A binder for this site on the bacterial UPF0235 protein A2994_01720 faces a problem of mixed chemistry. The end of a helix lies beside β-strands, and hydrocarbon side chains share the surface with histidine, lysine and backbone groups, so any gain from burying nonpolar surface must be weighed against the cost of separating polar atoms from water. The binder is a nanobody (VHH). All structures here are computed, and each outcome rests on a prediction of the interface rather than on a measured affinity.

Target sequence: MRFSVRVFPKSKKNAVEKTTEGFRVRVTAAPTDGRANAAVLKLLAAHLGVAKSKLRAVRGATSRDKVIELS

Starting nanobody: QVQLVESGGGLVQAGGSLRLSCAASGATFSDYVMTWFRQAPGKEREFVAAVYPYIGSTTYLPSVKGRFTISRDNAKNTVYLQMSSLKPEDTAVYYCGGRKPTRGSGVSYYAYWGQGTQVTVSS

Predicted structure:
Amino acid sequence: MRFSVRVFPKSKKNAVEKTTEGFRVRVTAAPTDGRANAAVLKLLAAHLGVAKSKLRAVRGATSRDKVIELS
Amino acid sequence: QVQLVESGGGLVQAGGSLRLSCAASGATFSDYVMTWFRQAPGKEREFVAAVYPYIGSTTYLPSVKGRFTISRDNAKNTVYLQMSSLKPEDTAVYYCGGRKPTRGSGVSYYAYWGQGTQVTVSS
Repeated sequence: MRFSVRVFPKSKKNAVEKTTEGFRVRVTAAPTDGRANAAVLKLLAAHLGVAKSKLRAVRGATSRDKVIELS
Repeated sequence: QVQLVESGGGLVQAGGSLRLSCAASGATFSDYVMTWFRQAPGKEREFVAAVYPYIGSTTYLPSVKGRFTISRDNAKNTVYLQMSSLKPEDTAVYYCGGRKPTRGSGVSYYAYWGQGTQVTVSS
């Protein structure tokens, strides 16, 4: 399945909020390539109760608006 | 004031079934991991099953997998444990708890516990 994620890097805390179309995800990690993206997948996996390896960004790798796939 | 109230326990013969309920009041737990634990006399509290928010992922103690089913009804703010093929070793007080998904999963990370509901399985 796929869902939309809006990312807020360099936030004061890590948080996940369910929205109508997907999730808003706050991470403390810097917005540099790789670090914020990795933190988003880790945090989302913990909230969904799935292995991190089952999540990947299929769209928006350099964007705060991402599409994430659960395999 | 937040409360969790377990119910549905009782005496049942081996091979029988029970459905436990955990009704929450005073707060909404729709974004919590909801968990059943059990404690037999003289033993430590043991994880049984958990259900995650949103997509409803579940985890089970290996010895109950395939026999027990955890579920949640967010509209009723209630969590269920359907137990089937019950064995005498399932005899315990069953407790319901809730934690945020980013907290650790150990017993100490659960803010609230009910008083428990006794399940007794006779041979």

Numbering is sequential along each chain and follows no antibody scheme. In the starting model, the binder's CDR2 loop places Y52 against target L48 and G49, Y54 against K18, F23, H47 and L48, and I55 against L48. Binder S57 lies on G49 and hydrogen-bonds to the L48 backbone. From CDR3, P101 and T102 meet target H47. Each trial modifies the best design so far, called the parent sequence, and is compared with it. All substitutions are in the binder.

## Trial 1: positions 53, 55, 57 and 101

The combination of P53Q, I55M, S57Y and P101S underperforms in silico by a wide margin. In the parent sequence, P53 grazes target H47, P101 rests on it, and I55 and S57 engage L48. The variant cannot be placed reliably on the target. Removing two prolines may loosen the loops, and tyrosine may be too large at 57, but these effects cannot be separated.

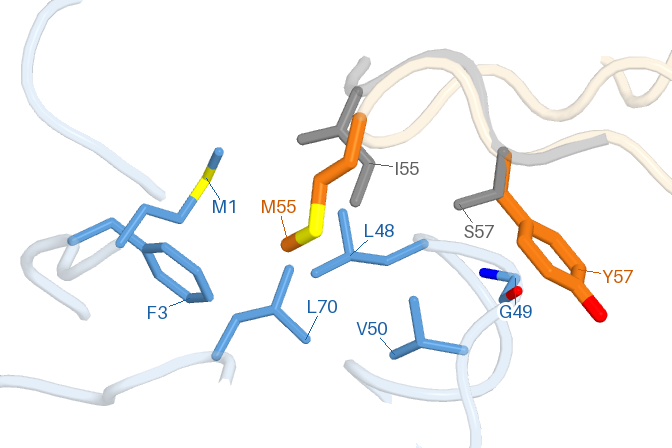
I55M and S57Y, overlaid on the parent pose near target M1, L48, G49 and V50, with old side chains gray, new ones orange and target residues blue. These views use one predicted model apiece and draw its polar contacts as dashes; the text follows the consensus of the predictions, so the two can differ.

## Trial 2: positions 54, 55, 57 and 105

Together, Y54L, I55S, S57R and S105R are predicted to destabilize the complex severely. The set removes the aromatic ring that spans target K18, F23, H47 and L48, shrinks a nonpolar contact with L48 and replaces the serine that bonds to its backbone. S105, in CDR3, has no persistent contact to lose. No dependable pose remains, and no single substitution can be blamed.

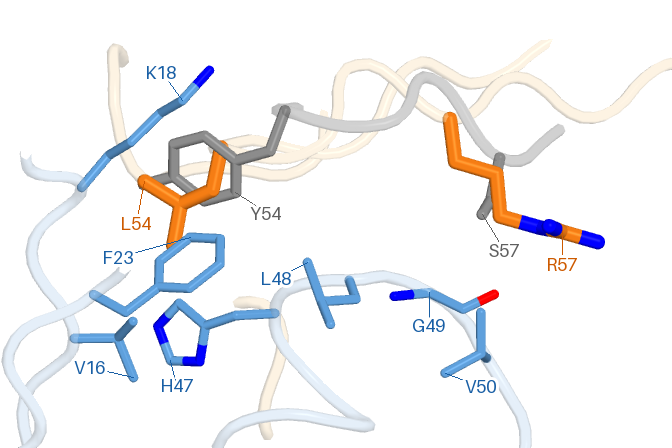
Y54L and S57R with target K18, F23, H47, L48 and G49.

## Trial 3: positions 55, 57, 100 and 102

A variant carrying I55S, S57K, K100D and T102G is predicted to bind far more weakly. It alters the CDR2 contacts with target L48 and G49, deletes the threonine side chain that meets H47, and reverses the charge at 100, which has no stable contact. Its position on the target is uncertain. All three variants so far change both 55 and 57, but their other substitutions could also contribute.

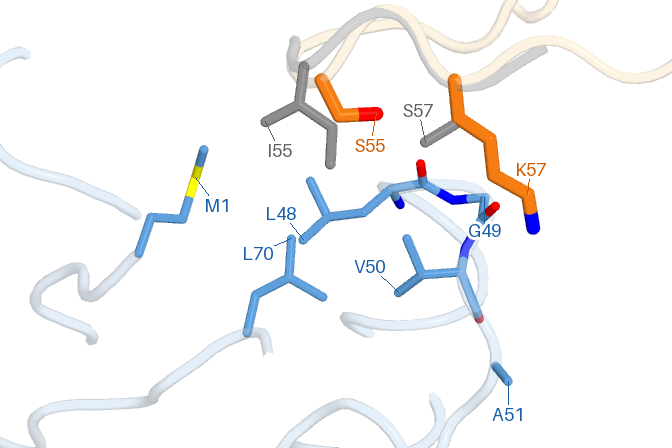
I55S and S57K, superimposed on the parent pose beside target L48, G49 and V50.

## Trial 4: position 101

P101K alone is predicted to be very harmful. The parent's proline sets a compact ring against target H47 and restricts the CDR3 backbone. Lysine is long, flexible and charged, and the variant has no well-defined binding mode. Loss of the ring's fit, its rigidity or both could be responsible.

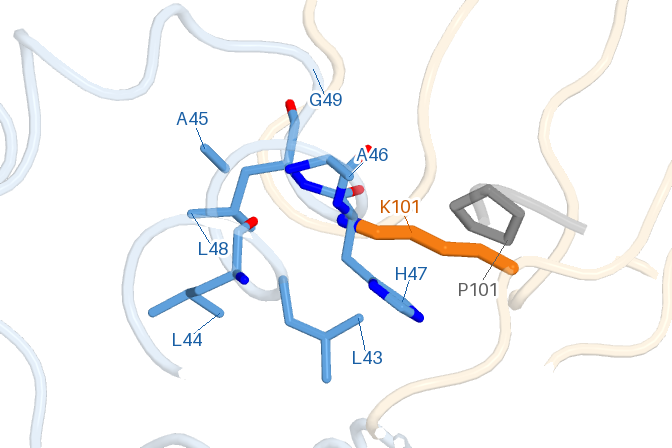
P101K, overlaid on the parent pose near target L43, A46, H47 and L48.

## Trial 5: position 109

Y109D outperforms the parent sequence in silico and is carried forward. Neither tyrosine nor aspartate at this CDR3 position touches the target consistently, so the contacts do not explain the gain. An effect on loop conformation or overall charge is possible but untested.

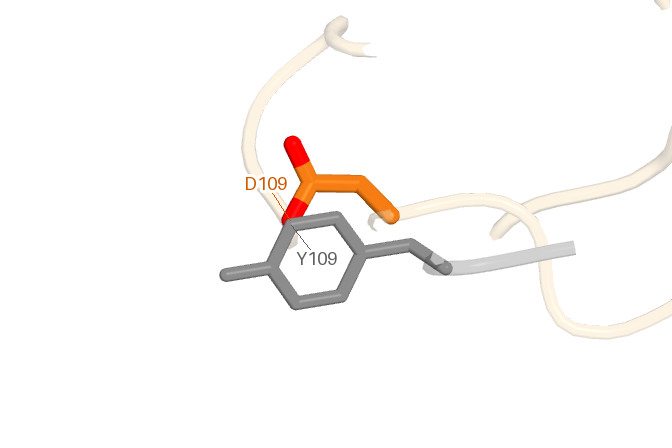
Y109D, with no target residue close enough to be drawn.

## Trial 6: position 55

With I55S, predicted binding is much weaker. Isoleucine offers a branched hydrocarbon surface to target L48, whereas serine is short and polar, and the model no longer settles on a pose. This suggests that position 55 needs nonpolar bulk. The substitution may also have contributed to the results of trials 2 and 3.

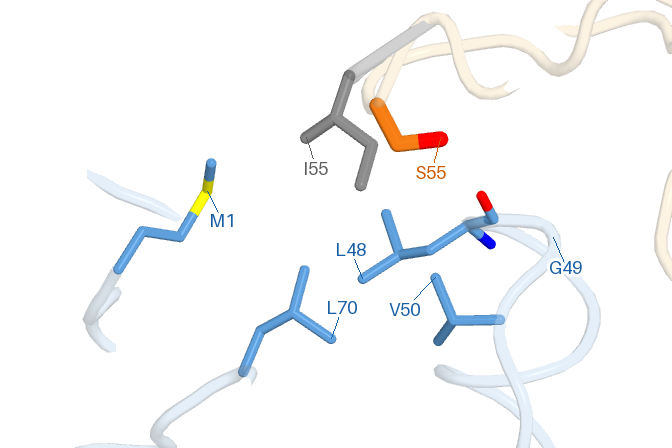
I55S, superimposed on the parent pose near target M1, L48, V50 and L70.

## Trial 7: position 52

Y52F is predicted to be harmless, though it brings no gain and is not adopted. Phenylalanine lies against target L48 and G49 just as tyrosine does. The hydroxyl therefore seems dispensable, with the ring supplying the contact. Because glycine has no side chain, a flat ring can approach the target backbone closely here.

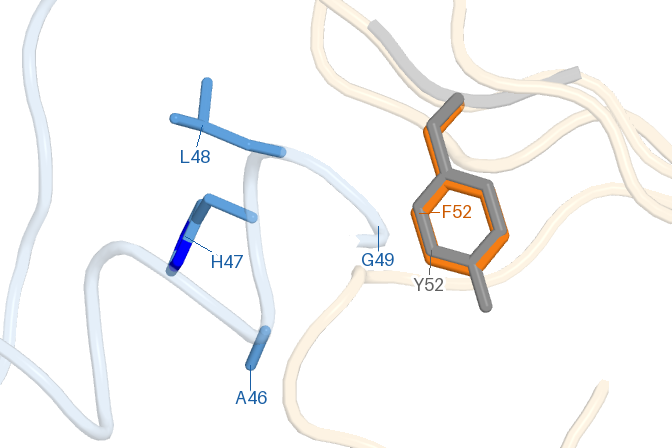
Y52F beside target A46, H47, L48 and G49.

## Trial 8: position 52

The substitution Y52H is predicted to destabilize the complex greatly. The tyrosine contact with target L48 and G49 gives way to a model with no trustworthy pose. Histidine is aromatic too, but smaller and more polar. Taken with Y52F, this implies that the position favors a larger, hydrophobic ring and that aromaticity alone is insufficient.

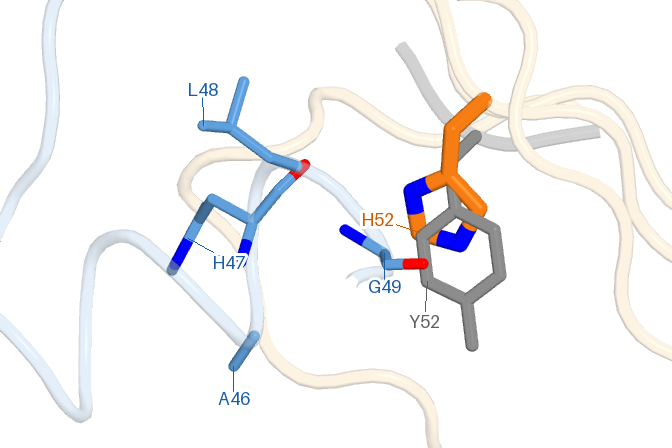
Y52H with target A46, H47, L48 and G49.

## Trial 9: position 101

P101S underperforms in silico, and the parent sequence is retained. Serine keeps the contact with target H47 and adds a hydrogen bond to it, while binder I55 gains a contact with target M1. These additions evidently fail to compensate for losing proline. A new hydrogen bond must displace bonds to water, and a freer loop may cost more to order on binding.

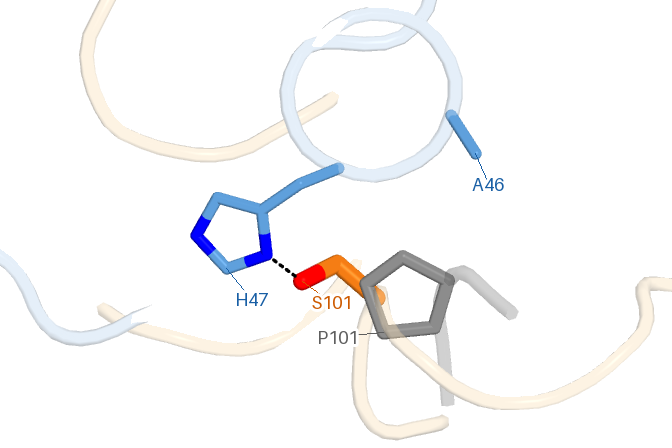
P101S next to target A46 and H47.

## Trial 10: position 101

A large predicted loss of binding follows P101Y. Although tyrosine could in principle stack on target H47, where proline sits, no credible arrangement of the complex emerges. Lysine, serine and tyrosine all fall short of proline, and the two larger residues fare worst. The position appears to favor both compactness and a constrained backbone.

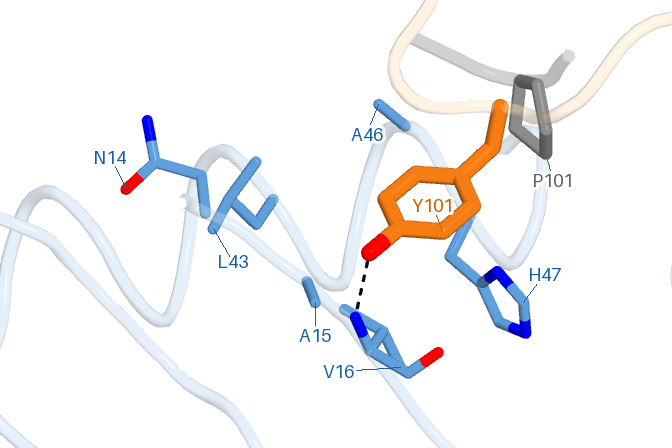
P101Y with target N14, V16, L43, A46 and H47.

## Trial 11: positions 52, 54, 57 and 101

Combining Y52V, Y54W, S57Y and P101L is predicted to be highly harmful. The ring over target L48 and G49 is removed, the ring beside K18 and F23 is enlarged, and the small residues against G49 and H47 become bulky. The pose is left unresolved. The individual effects are unknown, but a generally hydrophobic set of replacements does not suffice.

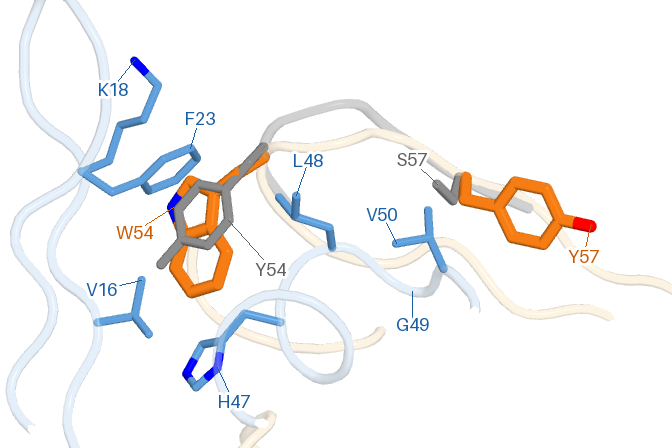
Y54W and S57Y, overlaid on the parent pose near target K18, F23, H47, L48 and G49.

## Trial 12: positions 52 to 55

Y52M, P53Q, Y54H and I55N jointly underperform the parent sequence by a large margin in silico. They rewrite the CDR2 segment that covers target L48 and reaches F23, H47 and G49, and the variant has no reliable placement. The result is consistent with the apparent need for a hydrophobic ring at 52 and nonpolar bulk at 55, although it isolates neither.

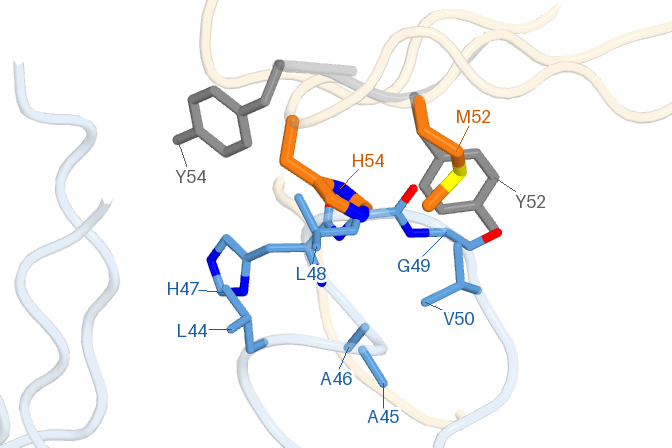
Y54H and Y52M, superimposed on the parent pose beside target A46, H47, L48 and G49.

## Trial 13: position 102

The T102R variant is predicted to bind more weakly and is set aside. In the current parent sequence, threonine only brushes target L43 and H47. Arginine makes fuller contact with both and hydrogen-bonds to the backbone of N14, but binder Y54 loses its contact with H47. The longer side chain may be gaining peripheral interactions at the expense of a more central one.

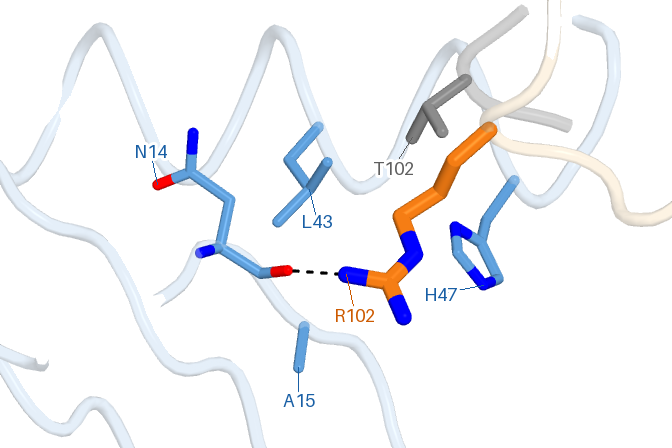
T102R with target N14, A15, L43 and H47.

## Trial 14: position 55

I55F is predicted to stabilize the complex, and the variant becomes the parent sequence. Isoleucine contacts only target L48. Phenylalanine keeps that contact and extends to M1, F3, F23 and L70, a nonpolar cluster on the strands. The hydrogen bond from binder S57 also moves from the L48 backbone to that of G49. Fuller burial of the cluster is the likely source of the gain, in keeping with the opposite result for serine.

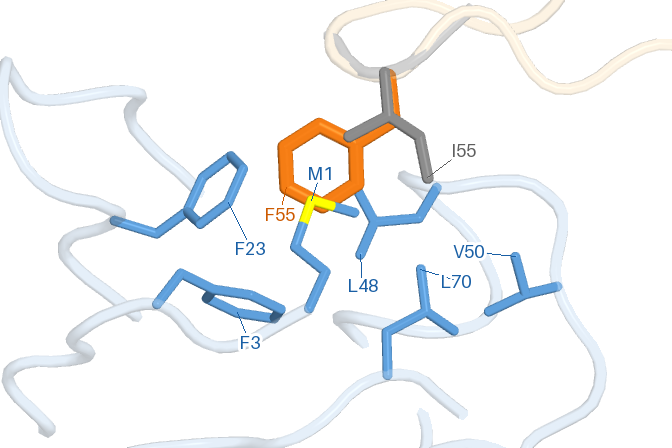
I55F among target M1, F3, F23, L48, V50 and L70.

## Trial 15: position 28

T28S leaves predicted binding essentially unchanged and is not adopted on its own. This CDR1 position has no sustained contact with the target as either threonine or serine. Removing a methyl group here would be expected to matter little.

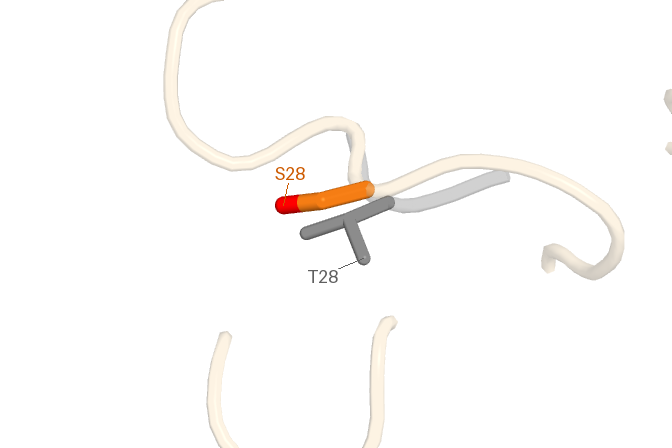
T28S, with no target residue near enough to appear.

## Trial 16: positions 28, 52, 56 and 57

The set T28S, Y52F, G56D and S57T is predicted to be helpful, and all four substitutions are carried forward. F52 preserves the contacts with target L48 and G49, while positions 28 and 56 make no lasting contact before or after. T57 still lies on G49, but its hydrogen bond goes to the L48 backbone, where the parent's serine bonds to that of G49.

T28S and Y52F are each neutral in their own trials, which points tentatively to G56D, S57T or the combination. Threonine's branch could orient its hydroxyl, and aspartate could restrict the loop more than glycine does, but neither is tested alone.

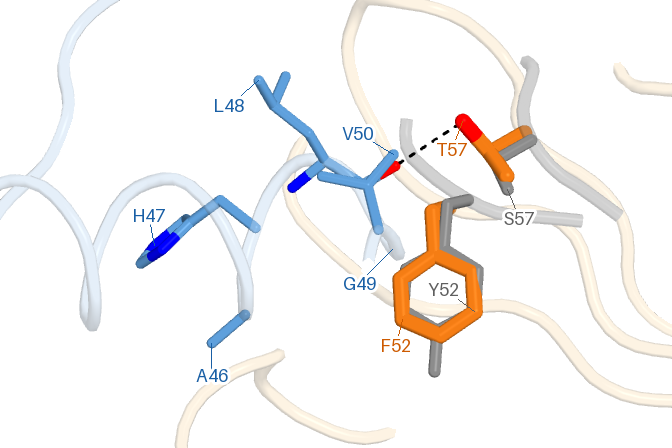
Y52F and S57T beside target H47, L48, G49 and V50.

## Trial 17: position 55

F55P is predicted to weaken binding sharply. It removes the ring that lies among target M1, F3, F23, L48 and L70, and no convincing pose survives. Proline is largely nonpolar, but it probably cannot reach across this cluster and may distort CDR2. The residue favored at 101 is thus a poor match at 55.

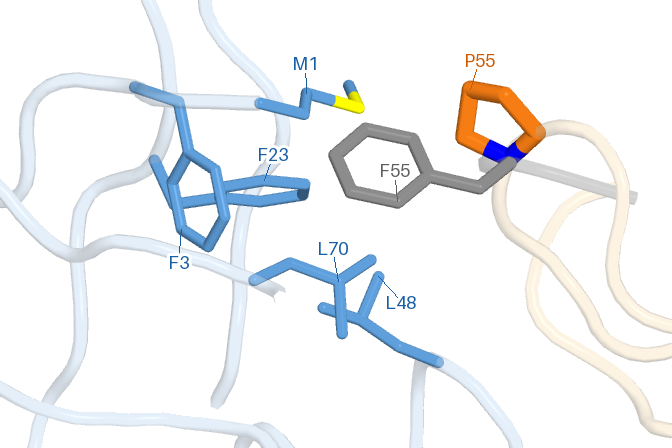
F55P, overlaid on the parent pose near target M1, F3, F23, L48 and L70.

## The resulting design and the site's preferences

The best design overall is that of trial 16, which carries T28S, Y52F, I55F, G56D, S57T and Y109D. It far outperforms the starting nanobody in silico, and its interface is modelled with confidence.

Final sequence: QVQLVESGGGLVQAGGSLRLSCAASGASFSDYVMTWFRQAPGKEREFVAAVFPYFDTTTYLPSVKGRFTISRDNAKNTVYLQMSSLKPEDTAVYYCGGRKPTRGSGVSDYAYWGQGTQVTVSS

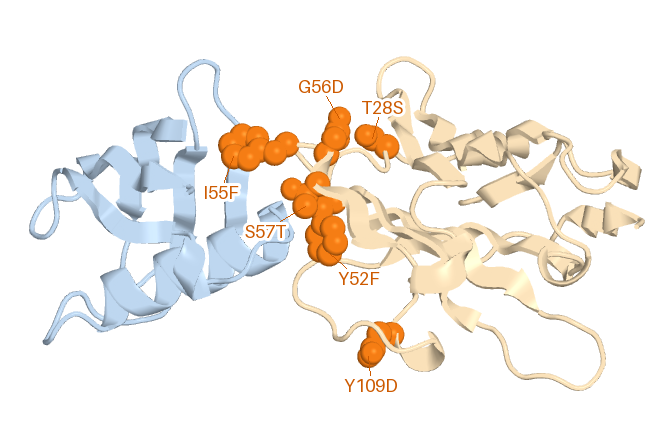
The whole final complex, with the target pale blue, the binder pale orange and side chains that differ from the start as orange spheres.

The predictions favor an interface built mainly from CDR2 around target L48. Binder position 55 does best with phenylalanine, which reaches the M1, F3, F23 and L70 cluster. Position 52 favors phenylalanine or tyrosine over L48 and G49. Y54 links K18 and F23 to the helix end, and a small hydroxyl residue at 57 bonds to the target backbone, although neither position is varied alone. In CDR3, proline is preferred at 101, against H47. Aspartate at 109 is also favored, for reasons the contacts do not reveal.

The predictions disfavor serine or proline at 55, histidine at 52, lysine, serine or tyrosine at 101, and arginine at 102. Added hydrogen bonds at 101 and 102 accompany weaker predicted binding, so the models favor filling the target's nonpolar cluster while preserving the existing fit around H47 and L48.